Client: The target is a transcription elongation factor from Rhodobacterales: MDKQALKAAMLALEAAELQEAREHYEAYLQESRLAENEPHERDEMASARIAADLAHGFDAPIHDHEAKIMALRDMDFAPRDSVGPGAVVSWNGRNFVVAVATQRFEVDGETYMGISMDSPVYRKIDGLAAGETFEMNGIEITLDRVV

The starting design is this minibinder: SKELEENLKKLVEILKEVLEEYKEYIIKNEFTPAFEIELLVKTLDKAKAQGIKISEENVERLKEIIVEEVEKILQ

Consultant: All the structures and binding effects we discuss are computed predictions, not measurements.

Client: What happens with V to L at position 41 and D to H at position 45?

Consultant: Predicted binding is greatly reduced. Binder V41 originally rests against the target's H24, Y28 and F58, while binder D45 hydrogen bonds to that histidine. The variant has no reliable placement, so its contacts are unknown and neither substitution can be singled out.

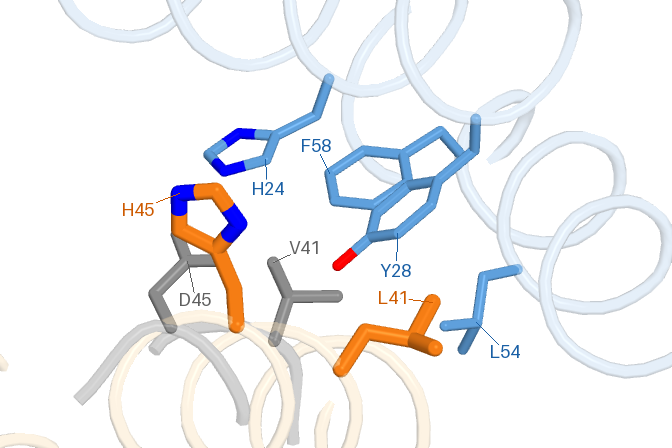
V to L at position 41 and D to H at position 45, overlaid on the earlier pose near target H24, Y28 and F58, with old side chains gray, new ones orange and target residues blue. In every panel, a dashed line is a polar contact in that particular model; some don't hold up in repeat predictions, and the text doesn't count them.

Client: What about K to R at position 28, A to R at position 34 and E to Y at position 56?

Consultant: This variant is predicted to bind worse. Binder R28 keeps target F96, loses V121 and approaches the similarly charged R94. Binder R34 gains a salt bridge to target D64 but loses P61, and binder Y56 trades a salt bridge with target R49 for a hydrogen bond. Any of these could contribute.

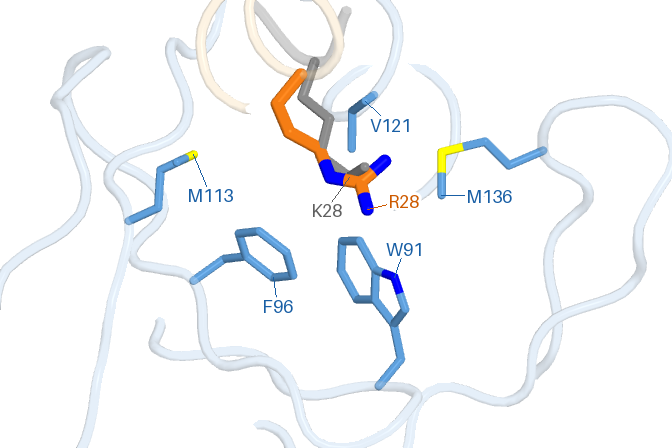
K to R at position 28, near target F96 and V121.

Client: And Y to F at position 25, E to K at position 38 and S to T at position 55?

Consultant: Predicted binding is improved, making this the incumbent. Binder position 38 goes from a like-charge encounter with target E17 to a salt bridge, keeping its hydrogen bond to target H65. Binder F25 adds target Q103 to its contacts with A101 and T102, while position 55 still only grazes target I50. The charge reversal is a plausible cause, though it is not isolated.

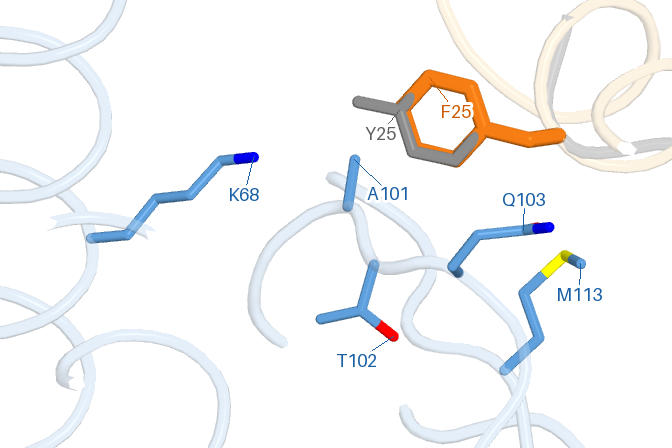
Y to F at position 25, near target A101, T102 and Q103.

Client: How does E to D at position 30 fare?

Consultant: It is predicted to be harmless, and the incumbent stays. Either acid in this binder loop only skims the target around D118, so shortening it probably costs little.

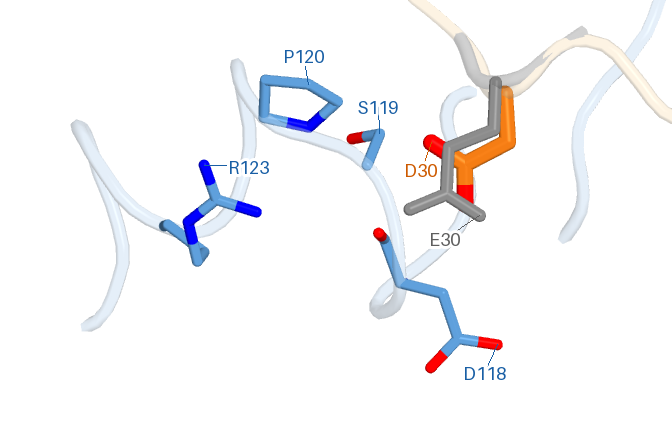
E to D at position 30, near target D118, S119 and P120.

Client: Take P to H at position 33, L to F at position 40 and E to D at position 56.

Consultant: Together they are predicted to be harmful. Binder position 33 still brushes target A60, and position 40 still meets target L54. The shorter binder D56 hydrogen bonds to target S47 but loses the salt bridge to R49, making it the likeliest suspect.

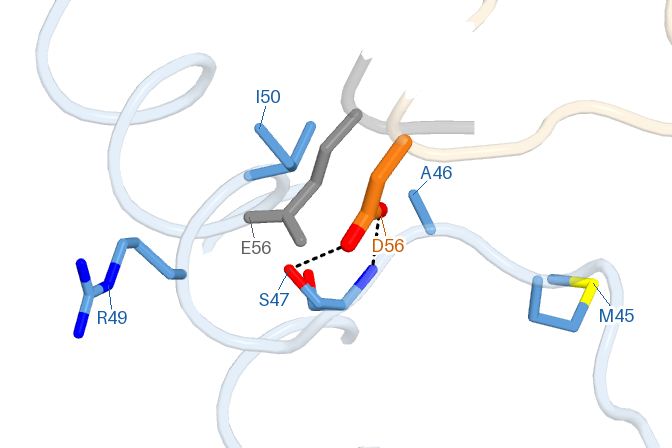
E to D at position 56, near target S47, R49 and I50.

Client: What of E to A at both positions 21 and 24?

Consultant: Predicted binding is unchanged, so the incumbent stands. Binder E21 is peripheral, but removing binder E24 sacrifices salt bridges to target R94 and R104. These may be dispensable, or offset by new ones from binder K48 and K53 to target E31 and D43, respectively.

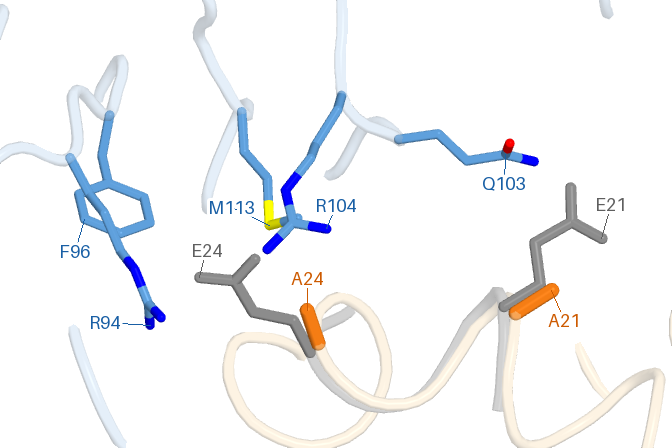
E to A at positions 21 and 24, near target R94, Q103 and R104.

Client: And E to R at position 56?

Consultant: The variant is predicted to bind worse. A salt bridge to target R49 gives way to neighboring positive charges, and contact with target A46 and I50 fades. Alongside the tyrosine and aspartate results, this suggests a need for an acid with glutamate's reach.

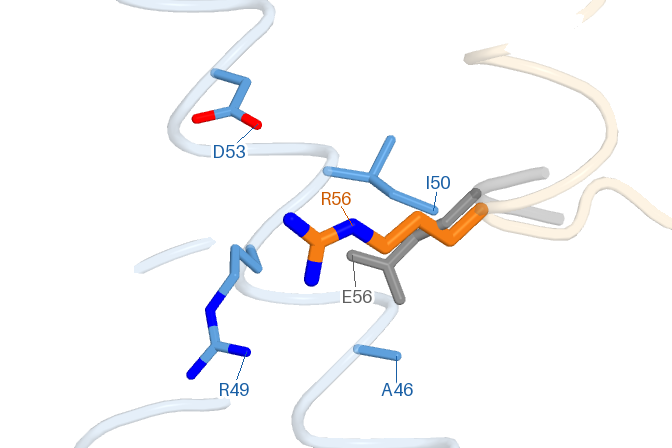
E to R at position 56, near target A46, R49 and I50.

Client: What does Y to E at position 22 do?

Consultant: It leaves predicted binding unchanged and is not kept. The binder's ring lies against target Q103, and the glutamate hydrogen bonds to it instead, apparently an even exchange.

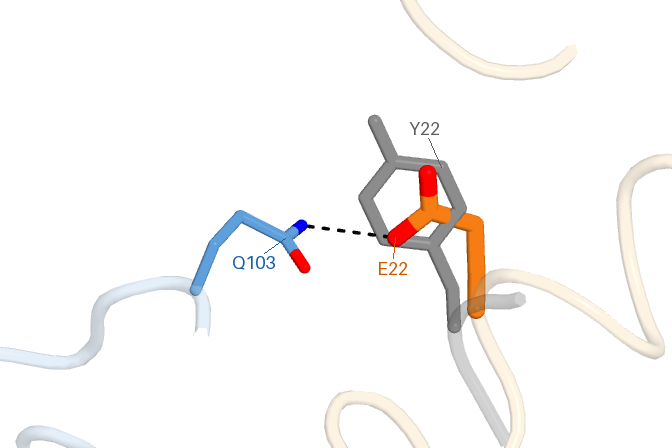
Y to E at position 22, beside target Q103.

Client: How about D to S at position 45?

Consultant: That is predicted to be very harmful. The binder loses its hydrogen bond to target H24, and the serine hardly reaches target Y28. A short hydroxyl seems a poor stand-in for the carboxylate.

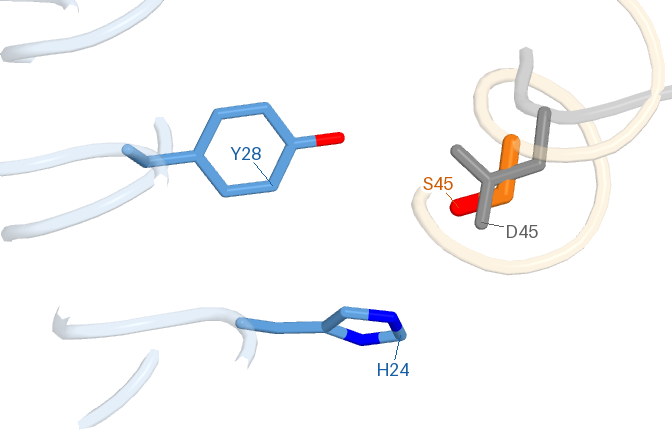
D to S at position 45, near target H24 and Y28.

Client: What comes of E to L at position 24 with K to E at position 38?

Consultant: Predicted binding is reduced. Binder L24 touches target R94 and M113 without salt bridges, and binder E38 again faces the negative charge of target E17. Since alanine is tolerated at position 24, I suspect position 38, although leucine could carry its own cost.

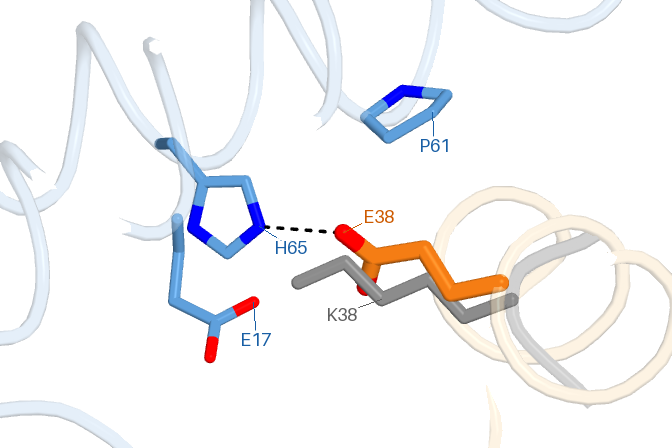
K to E at position 38, near target E17, P61 and H65.

Client: And A to L at position 34 with D to Y at position 45?

Consultant: This pair is predicted to bind far worse, with no dependable docking to inspect. Binder A34 normally nestles against target A60, P61 and D64, where leucine might crowd. However, losing the binder's aspartate and its bond to target H24 could be enough.

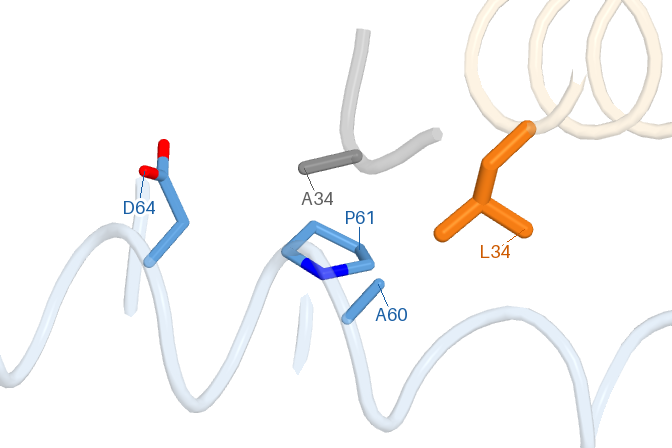
A to L at position 34, overlaid on the earlier pose near target A60, P61 and D64.

Client: What about D to V at position 45?

Consultant: Predicted binding is sharply reduced. Valine contacts target H24 and Y28 but cannot hydrogen bond through its side chain, and binder A34, I37 and L40 lose contacts along the same helix. Nonpolar contact apparently cannot replace the aspartate.

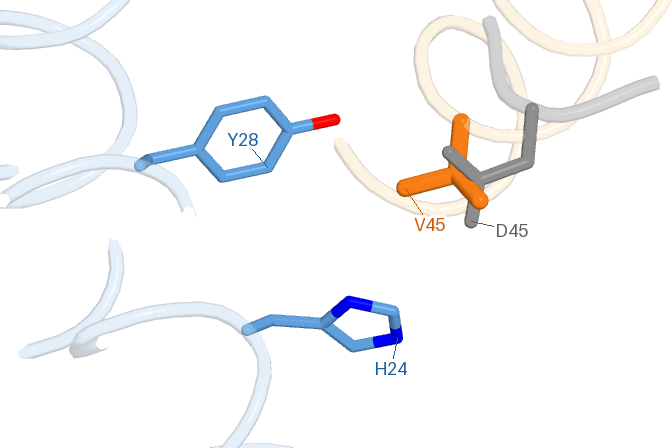
D to V at position 45, near target H24 and Y28.

Client: How does A to S at position 34 do?

Consultant: It is predicted to be harmless here, and the incumbent remains. Serine is nearly as small as alanine and keeps the contacts with target A60, P61 and D64.

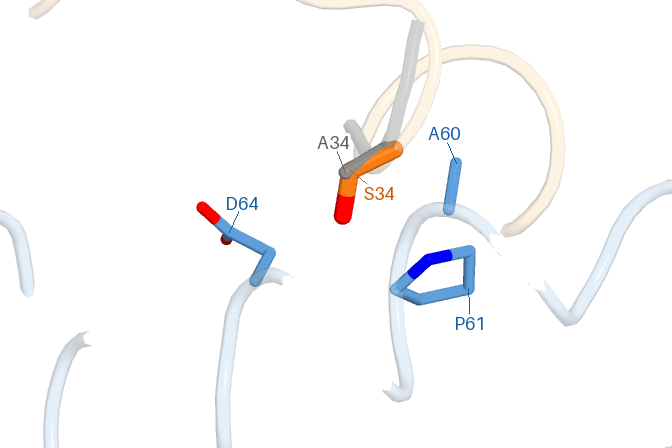
A to S at position 34, near target A60, P61 and D64.

Client: And I to F at position 37?

Consultant: This substitution is predicted to be helpful and is carried forward. The ring retains target G57, F58 and P61 and extends to L54. Broader coverage of this hydrophobic patch probably explains the gain, even though binder L40 loses its own contact with target L54.

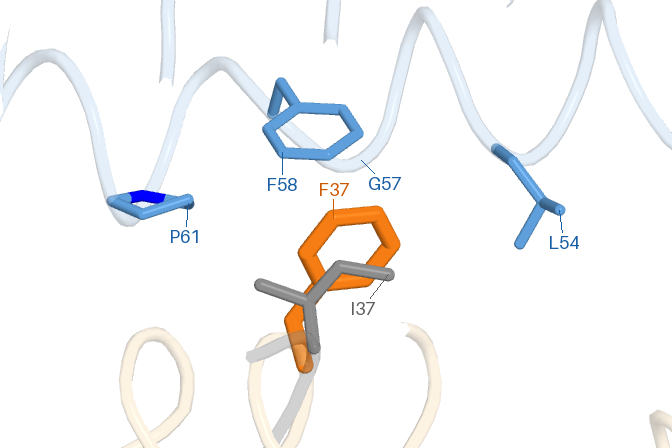
I to F at position 37, near target L54, G57, F58 and P61.

Client: What does A to S at position 34 do in this incumbent?

Consultant: Now it is predicted to be harmful. The serine hydrogen bonds to target D64 but leaves A60, and the binder shifts, with its Y22, E24 and F25 losing contacts. Perhaps the nearby phenylalanine leaves less room to adjust.

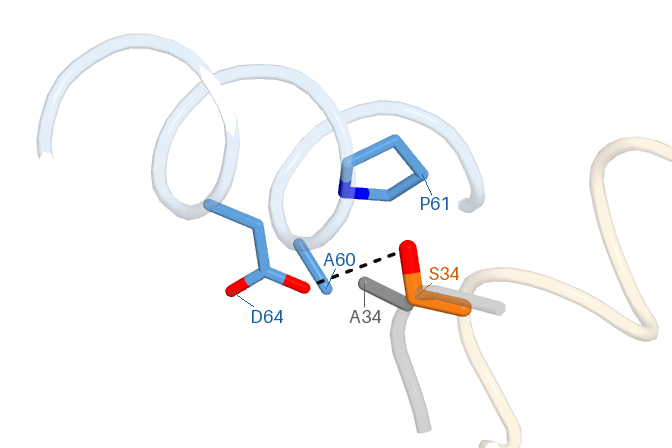
A to S at position 34, beside target P61 and D64.

Client: Consider N to S at position 29, E to A at position 30 and F to Q at position 37.

Consultant: Predicted binding is unchanged, so none is adopted. Binder position 29 loses hydrogen bonds to the backbone of target G114 and S116, while A30 removes a like charge beside target D118. Binder Q37 still spans the patch, hydrogen bonding to the backbone of target L54. Gains and losses may cancel, even with binder D45's bond to target H24 gone.

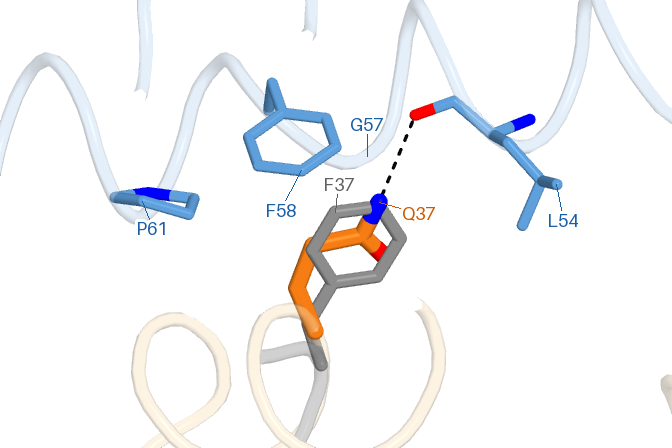
F to Q at position 37, near target L54, G57, F58 and P61.

Client: What about F to D at position 35 and I to E at position 54?

Consultant: The variant is predicted to bind better and becomes the incumbent. Binder position 35 has no lasting target contact before or after, and position 54 only grazes target I50. Binder K63 gains a salt bridge to target D53, but binder E60 also approaches that acid, so the contacts do not clearly explain the gain.

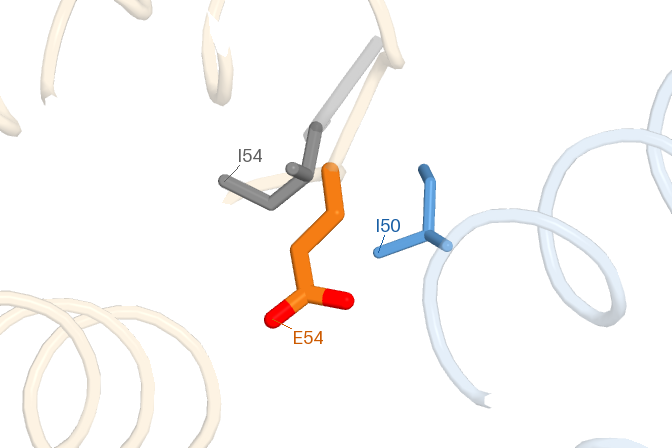
I to E at position 54, near target I50.

Client: And K to L at position 28, E to D at position 30 and A to S at position 34?

Consultant: The combination is predicted to be harmless, leaving the incumbent in place. Binder L28 adds target M136 to its hydrophobic contacts with F96 and V121. Binder D30 draws back from target D118, and binder S34 hydrogen bonds to target D64.

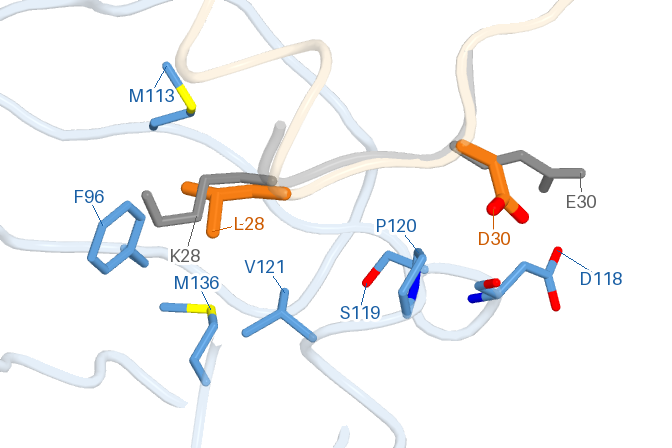
K to L at position 28 and E to D at position 30, near target F96, D118, V121 and M136.

Client: What about just E to D at position 30 and A to S at position 34?

Consultant: Predicted binding is greatly reduced. No trustworthy pose emerges, so the fate of the contacts at target D118 and around A60 is unknown. Only binder L28 distinguishes the previous variant, suggesting that it compensates for this pair.

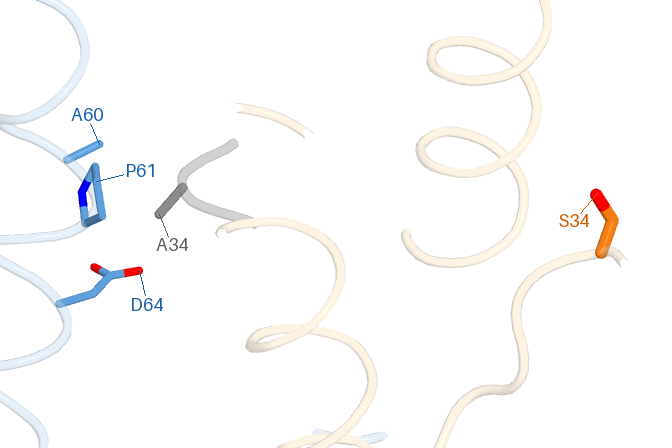
A to S at position 34, overlaid on the earlier pose near target A60, P61 and D64.

Client: Which design is best overall?

Consultant: The incumbent, carrying F25, D35, F37, K38, E54 and T55, has a confidently modelled interface and is predicted to bind far better than the start: SKELEENLKKLVEILKEVLEEYKEFIIKNEFTPADEFKLLVKTLDKAKAQGIKETEENVERLKEIIVEEVEKILQ

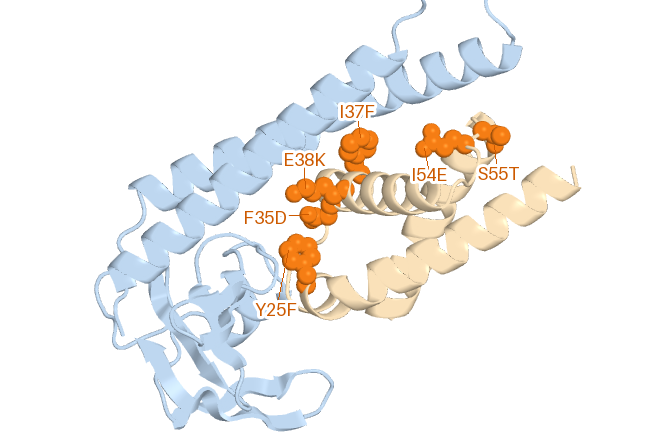
The final complex, with the target pale blue, the binder pale orange and side chains that differ from the start as orange spheres.

Client: So what does this target want from a binder?

Consultant: The predictions favor a second helix carrying aspartate at position 45 for target H24 and Y28, a large side chain such as phenylalanine at 37 for the L54 to P61 patch, and lysine at 38 opposite target E17. Alanine is safest at binder position 34, and valine at 41 is worth retaining, though never varied alone. On the third helix, they favor glutamate at 56 for target R49.

Binder F25 and K28 supply nonpolar contact around target A101 and F96, while positions 21, 22 and 24 look more forgiving. The predictions argue against replacing binder D45, putting like charges opposite target E17 or R49, and assuming that a substitution tolerated in one design stays harmless in another.